# Side-chain swaps in a minibinder against a fatty-acid binding protein

The surface covered by the binder comprised a target helix and nearby loops, where hydrophobic side chains formed a patch with an acidic edge. It belonged to a cytosolic fatty-acid binding proteins domain-containing protein from Serrasalmidae. All structures and binding outcomes reported here were computed, not measured.

Target sequence: MEAFFGNWKLVSSENFEEYMRTIGWAEEVVQIGNIVTPVLSIYQDGEKLVMKLKTSVFSSEKSFVLGEEFDENFAGQKYRSVINLDDGKLVQTQKWDGKMTVQTRKIQDGKMILTLSYKDTVAVRTYEKMAD

Starting minibinder, 80 residues: DDDDEDSEEVRRLRRVVLLMAERLARDPENAPLARRYRRAAEEGTAREVARMARRALLISAFYADLPADLERERERELRQ

Backbone model:
Amino acid sequence: MEAFFGNWKLVSSENFEEYMRTIGWAEEVVQIGNIVTPVLSIYQDGEKLVMKLKTSVFSSEKSFVLGEEFDENFAGQKYRSVINLDDGKLVQTQKWDGKMTVQTRKIQDGKMILTLSYKDTVAVRTYEKMAD
Amino acid sequence: DDDDEDSEEVRRLRRVVLLMAERLARDPENAPLARRYRRAAEEGTAREVARMARRALLISAFYADLPADLERERERELRQ
Repeated sequence: MEAFFGNWKLVSSENFEEYMRTIGWAEEVVQIGNIVTPVLSIYQDGEKLVMKLKTSVFSSEKSFVLGEEFDENFAGQKYRSVINLDDGKLVQTQKWDGKMTVQTRKIQDGKMILTLSYKDTVAVRTYEKMAD
Repeated sequence: DDDDEDSEEVRRLRRVVLLMAERLARDPENAPLARRYRRAAEEGTAREVARMARRALLISAFYADLPADLERERERELRQ
């Protein structure tokens, strides 16, 4: 888990526009999501873990305990979410309206690789750790 | 600088804000709001453009089912 802690800047993105459209996000959300380059902060706050996403347009924050379900609102969509540490990977499952999407984060060569999956659509977003 | 150069991100956000202005203008009841978006896209600072892009996100969510807490946030943003 400690390998994920820090501040991470998005440096590359593949197929994210198609992922967002397939999920069904509104057009302006899709366009803004494809434009912004987030900084993702991951840290521990007591018994909880925190993920904070910051962009020039919006910010998002979630606080959770591994394995415990929580309510999440993102991009105009309400989810029932759970995050687990599975084989060294941080795996989030988001469920809504009988549907499910999965985000998997792994550390590889000092980078954080985020894979987003929904139906047959897979997007990959790569983050680099920010200098202190 | 005489004319601040927009970053690539800001230039792209201006286009999105302008797109929203055009969509709003399709309904005459939205003409004042459409003009605000257009002015921000054409004349706004980077910060003004980012603020209007956020409002565009909230307004776009009007056409998707929103949880009640996001509806209240949208109403508050529209009054600013």

In the starting model, binder helix 1 laid Glu9, Arg12, Leu13 and Val16 across target Ile32, Ile35 and Val57, while binder Met20 and Arg23 met target Glu28. From binder helix 3, Ala53 touched target Val57, Leu57 rested on target Val29, Ile32 and Phe58, and Ser60 hydrogen-bonded to target Glu28. Each mutant was built from, and compared with, the best binder so far, called the working design.

## The hydrophobic patch and its surroundings

The first mutant combined L13D and A50I, and predicted binding fell steeply. Binder Leu13 had lain against target Ile35 and Val57, whereas Ala50 on binder helix 3 had only grazed target Ser56 and Val57. The mutant could not be placed reliably. Burying a carboxylate among hydrophobic groups was a plausible cause, although this pair did not separate the two swaps.

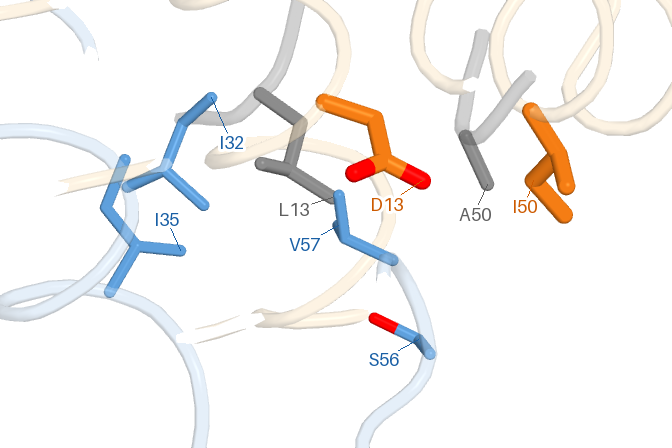
L13D and A50I laid onto the earlier pose, with old side chains in gray, new ones in orange, and target Ile32, Ile35, Ser56 and Val57 in blue. Throughout, dashed lines are the polar contacts of just the one model drawn; the text follows the consensus of the predictions, so the two can differ.

Pairing P67Y with L70S left predicted affinity essentially as it was. Binder Pro67, in a loop, and Leu70, on helix 4, had each brushed target Asn73, and neither replacement kept a stable contact. Both positions appeared peripheral, and the swaps were not retained.

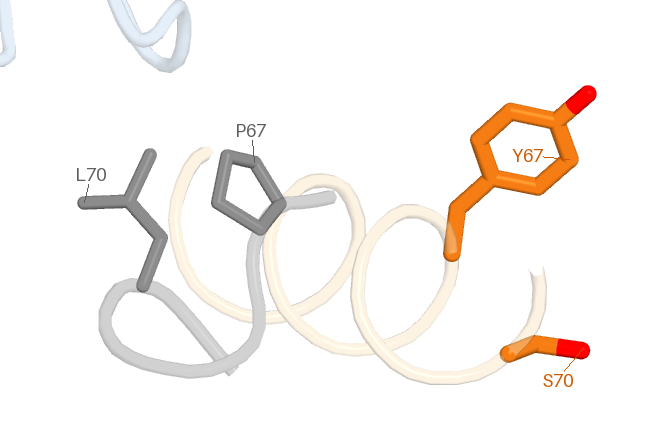
P67Y and L70S, with the old binder laid onto the new pose and no target residue close enough to draw.

The binder bearing L13E and L57F was predicted to perform far below the working design. The two leucines had together covered target Val29, Ile32, Ile35, Val57 and Phe58, and no dependable pose emerged without them. An acid at binder position 13 was again suspect, but crowding by the phenylalanine could also have contributed.

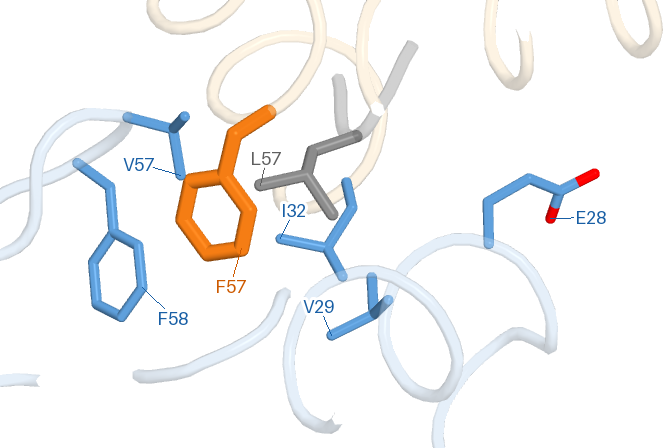
L57F beside target Glu28, Val29, Ile32, Val57 and Phe58.

The outcome of E9L with S60Y was a loss of predicted binding. Binder Glu9 had touched target Ile35 and hydrogen-bonded to target Ser56, a bond that a leucine side chain cannot make. Tyrosine added bulk where binder Ser60 had met target Glu28. Either might have hurt, but the mutant's pose was too uncertain to tell. The starting sequence remained the working design.

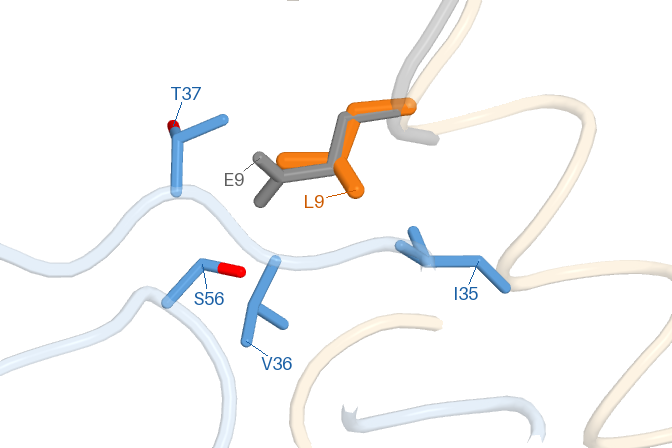
E9L laid onto the earlier pose, near target Ile35, Val36, Thr37 and Ser56.

## The rim of the interface

With L19R and I59R, predicted binding moved upward. Binder Arg19 on helix 1 skimmed target Gln31, as the leucine had, and position 59 on helix 3 made no lasting contact in either form. Elsewhere, binder Val16, Met20 and Leu57 gained contacts with target Ile35, Ile32 and Glu28, respectively, while binder Ser60 lost its hydrogen bond. Arginine may have suited rim positions near an acidic surface better than hydrophobic residues did. Both swaps entered the working design.

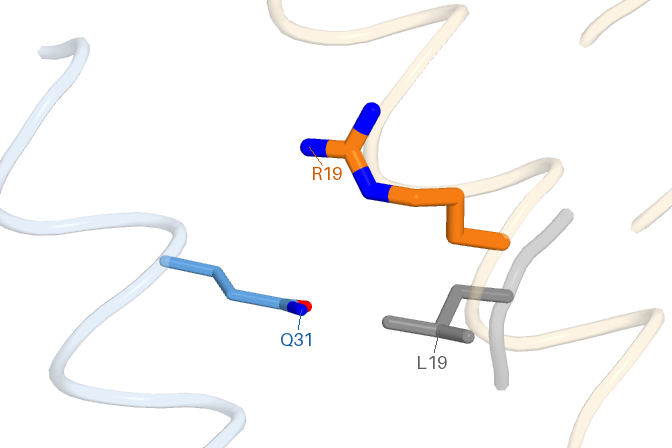
L19R next to target Gln31.

The loop swap D65Q made little difference to predicted affinity. Binder Asp65 had scarcely reached target Lys78, whereas glutamine lay against both Lys78 and target Asn73. A backbone hydrogen bond also formed between binder Phe62 and target Gly76. The added contacts brought no computed benefit, and Asp65 stayed.

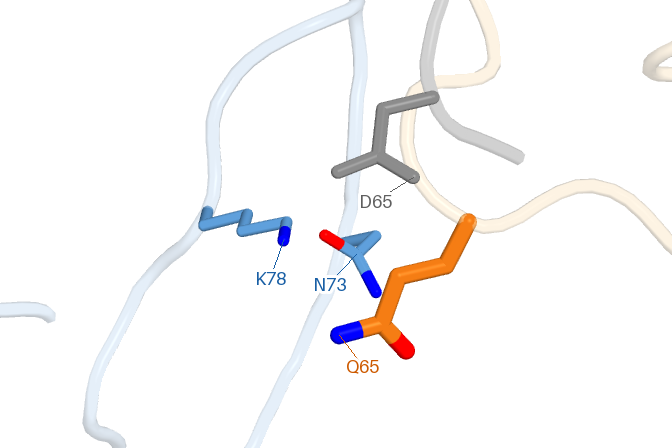
D65Q near target Asn73 and Lys78, with the old binder laid onto the new pose.

The R12A mutant was predicted to perform like the working design. Alanine still touched target Ile35 from helix 1, although binder Glu9 and Val16 ceased to, and binder Phe62 left target Ala26. The arginine's length and charge thus seemed dispensable, but the swap was not adopted.

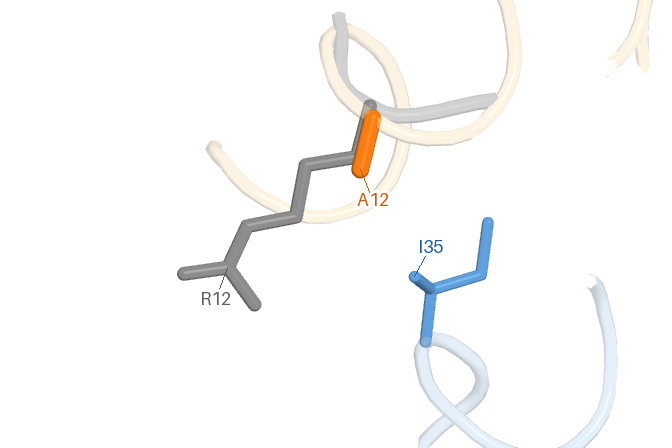
R12A against target Ile35.

## Helix 1 at the acidic edge

Combining R12Q and M20Y produced a gain in predicted binding. Binder Gln12 kept the contact with target Ile35, while Tyr20 leaned on target Glu28 and gave up the methionine's contact with target Ile32. Binder Ser60 regained its hydrogen bond to Glu28, though a few contacts elsewhere disappeared. A ring with a polar tip may have suited this boundary between charged and hydrophobic surface, but the pair alone could not assign credit. Both swaps were carried forward.

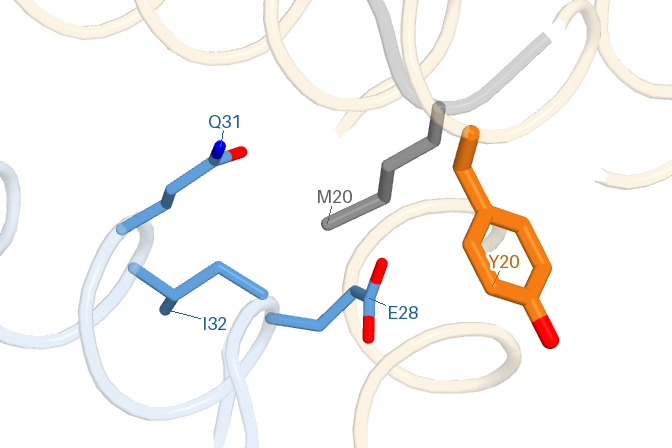
M20Y beside target Glu28, Gln31 and Ile32.

For R23Y, the direction of predicted binding was downward. Binder Arg23 had formed a salt bridge with target Glu28, and tyrosine found no consistent partner. New packing between binder Arg19 and target Gln31 apparently did not make up for the missing charge pair, so Arg23 was kept.

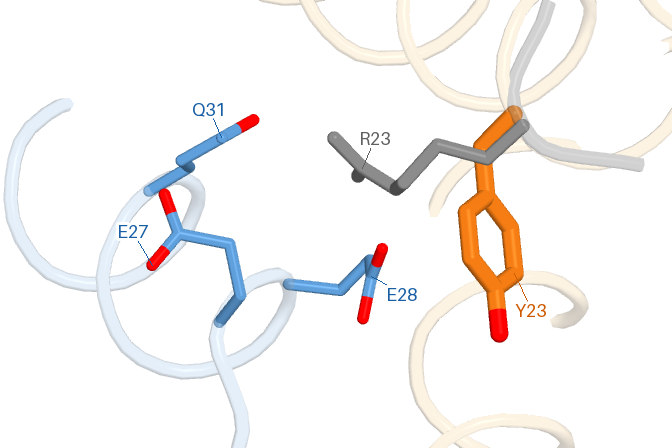
R23Y near target Glu27, Glu28 and Gln31.

## Helix 3 and neighbouring helix 1 positions

On its own, A50I improved predicted affinity and joined the working design. Like alanine, isoleucine only grazed target Ser56 and Val57. Binder Asp65 gained a salt bridge to target Lys78, and binder Ala53 lost contact with target Val57, so the local contacts did not explain the gain. Although the background had changed, the result pointed to L13D as the damaging swap in the first mutant.

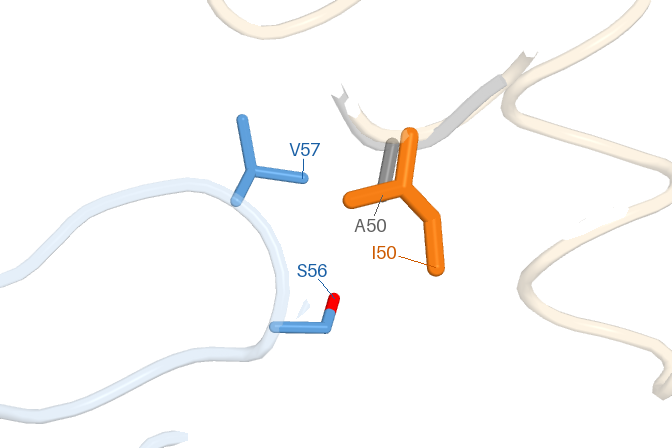
A50I beside target Ser56 and Val57.

The binder carrying Y20M and A61R fell far short of the working design in predicted binding. Binder Met20 touched target Glu28 and Ile32 again. Arg61 on helix 3 brushed target Gly76, whereas alanine had also brushed target Val29. Binder Glu9 gained contacts with target Val36 and Thr37, but binder Arg23 lost its salt bridge to target Glu28, and binder Arg19 its hydrogen bond to target Gln31. This suggested an unfavorable shift in how the binder sat, and both swaps were dropped.

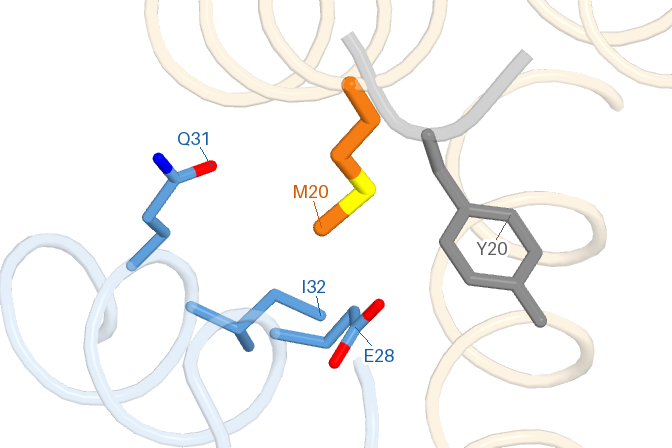
Y20M with target Glu28, Gln31 and Ile32.

The outcome of R54Y was no real change in predicted binding. Arg54 on binder helix 3 had hydrogen-bonded to the backbone of target Val57, while tyrosine lay against target Val57 and Phe58. A polar contact seemed to have been traded evenly for a nonpolar one, and Arg54 remained.

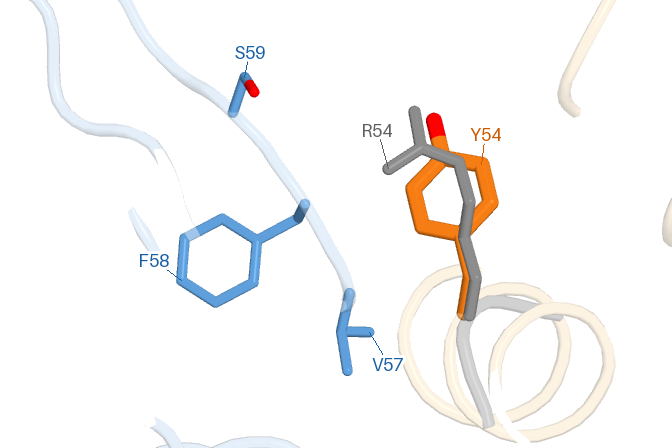
R54Y near target Val57, Phe58 and Ser59.

With I50V, predicted binding held about level. Valine settled against target Val57, which isoleucine had only skimmed, and binder Arg19 lost its hydrogen bond to target Gln31. Either branched hydrophobic residue appeared acceptable, and the working design kept Ile50.

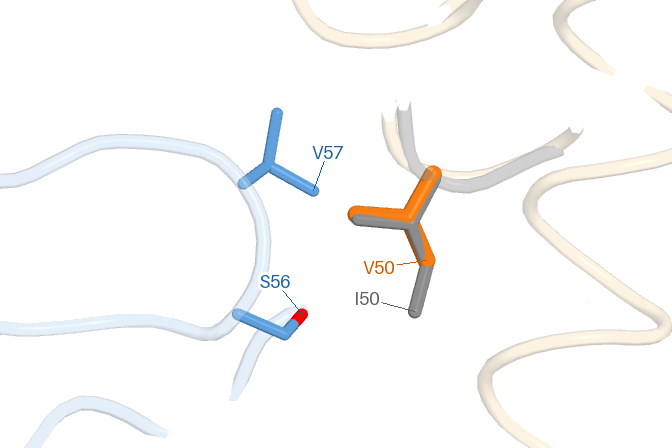
I50V beside target Ser56 and Val57.

The swap R19H left expected affinity roughly unchanged. Histidine made only marginal contact with target Gln31 in place of the arginine's hydrogen bond, and the salt bridge from binder Asp65 to target Lys78 disappeared. Neither interaction therefore looked essential. Arg19 was retained.

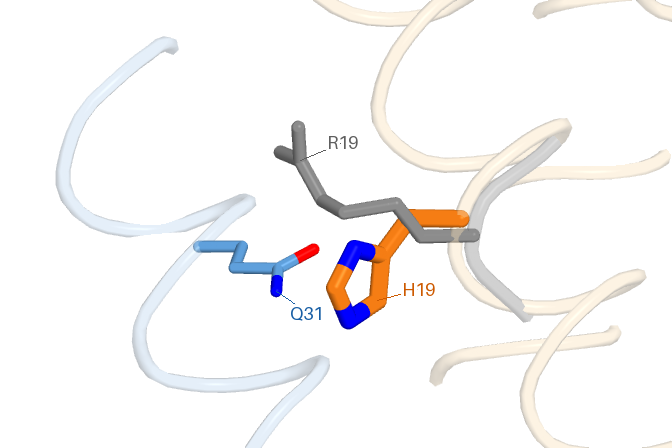
R19H next to target Gln31.

The binder bearing S60W was predicted to underperform the working design by a wide margin. Binder Ser60 had sat against target Glu28, but tryptophan held no stable contact, and binder Asp65 lost its bridge to target Lys78. Together with the earlier mutant containing S60Y, this suggested that the site had little room for an aromatic ring. Serine stayed.

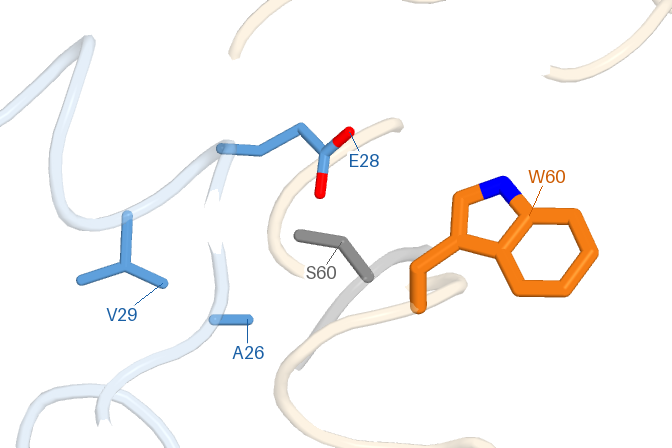
S60W near target Ala26, Glu28 and Val29.

## The helix 1 face and the loop after helix 3

The single reversion Y20M brought a loss of predicted binding and was not kept. Methionine touched target Ile32 as well as Glu28, and binder Glu9, Val16 and Ile50 each gained a contact, so the contacts did not account for the decline. The result supported a role for Tyr20 in the earlier gain. Because the drop was smaller than with A61R included, it also implied that Arg61 had carried its own penalty.

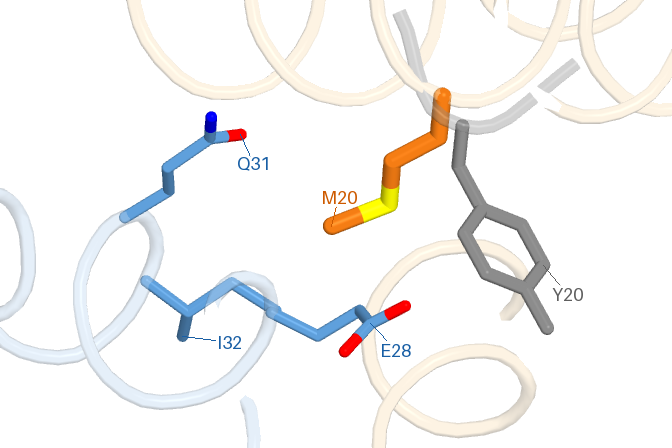
Y20M beside target Glu28, Gln31 and Ile32.

After F62G, predicted binding rose. Neither phenylalanine nor glycine held a steady target contact from this loop, but binder Leu13 now reached target Ile32, and binder Arg54 rested on target Val57. Removing the ring or freeing the backbone may have let the helices settle more favorably. The swap was carried forward.

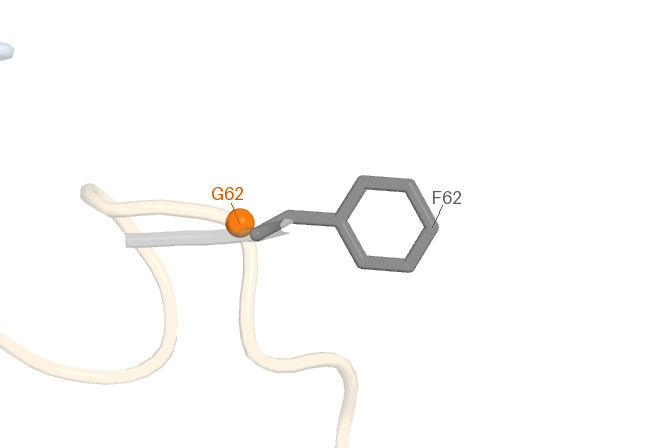
F62G, with no target residue close enough to draw.

Together, Q12D and Y20D sharply weakened predicted affinity. Binder Asp12 still touched target Ile35, but Asp20 placed a negative charge close to target Glu28, where tyrosine had packed. Binder Leu13, Arg23 and Arg54 lost their packing against target Ile32, Glu27 and Val57, respectively, despite new contacts from binder Arg19 and Ala53. Charge repulsion was a likely cause, although Q12D was not tested alone. Neither swap was kept.

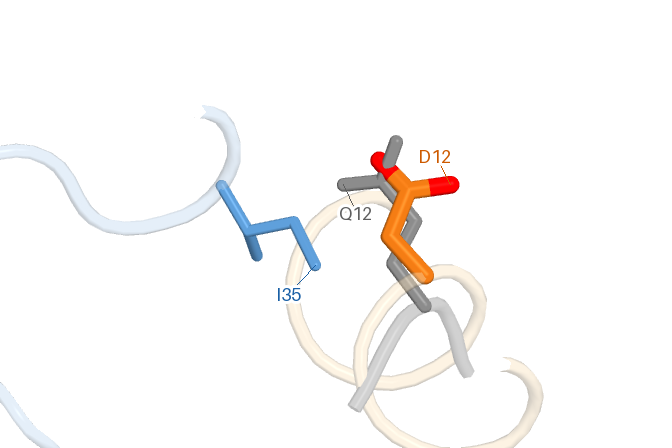
Q12D against target Ile35.

## The interface as a whole

The best design overall carried R12Q, L19R, M20Y, A50I, I59R and F62G. It was predicted to bind far better than the start, and its interface was modelled with confidence.

Final sequence: DDDDEDSEEVRQLRRVVLRYAERLARDPENAPLARRYRRAAEEGTAREVIRMARRALLRSAGYADLPADLERERERELRQ

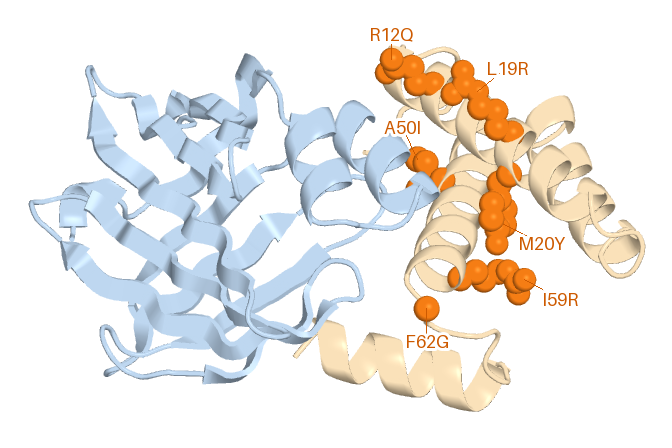
The whole final complex, with the target in pale blue, the binder in pale orange and side chains that differ from the start as orange spheres.

The predictions favored a hydrophobic center, with binder Leu13, Val16 and Leu57 covering target Val29, Ile32, Ile35, Val57 and Phe58. Around target Glu28, they favored a positive charge at binder position 23, tyrosine over methionine at 20, and a small serine at 60. At the other edge, binder Glu9 hydrogen-bonded to target Ser56, and isoleucine or valine suited binder position 50.

Binder positions 12, 19 and 54 each tolerated more than one kind of side chain. Outside the main contacts, the predictions preferred glycine at 62 and, as a pair, arginines over the original hydrophobic residues at 19 and 59. They disfavored removing the charge at 23, as well as mutants with acids at 13 or 20, aromatic rings at 60, or arginine at 61, although several of these were seen only alongside another swap.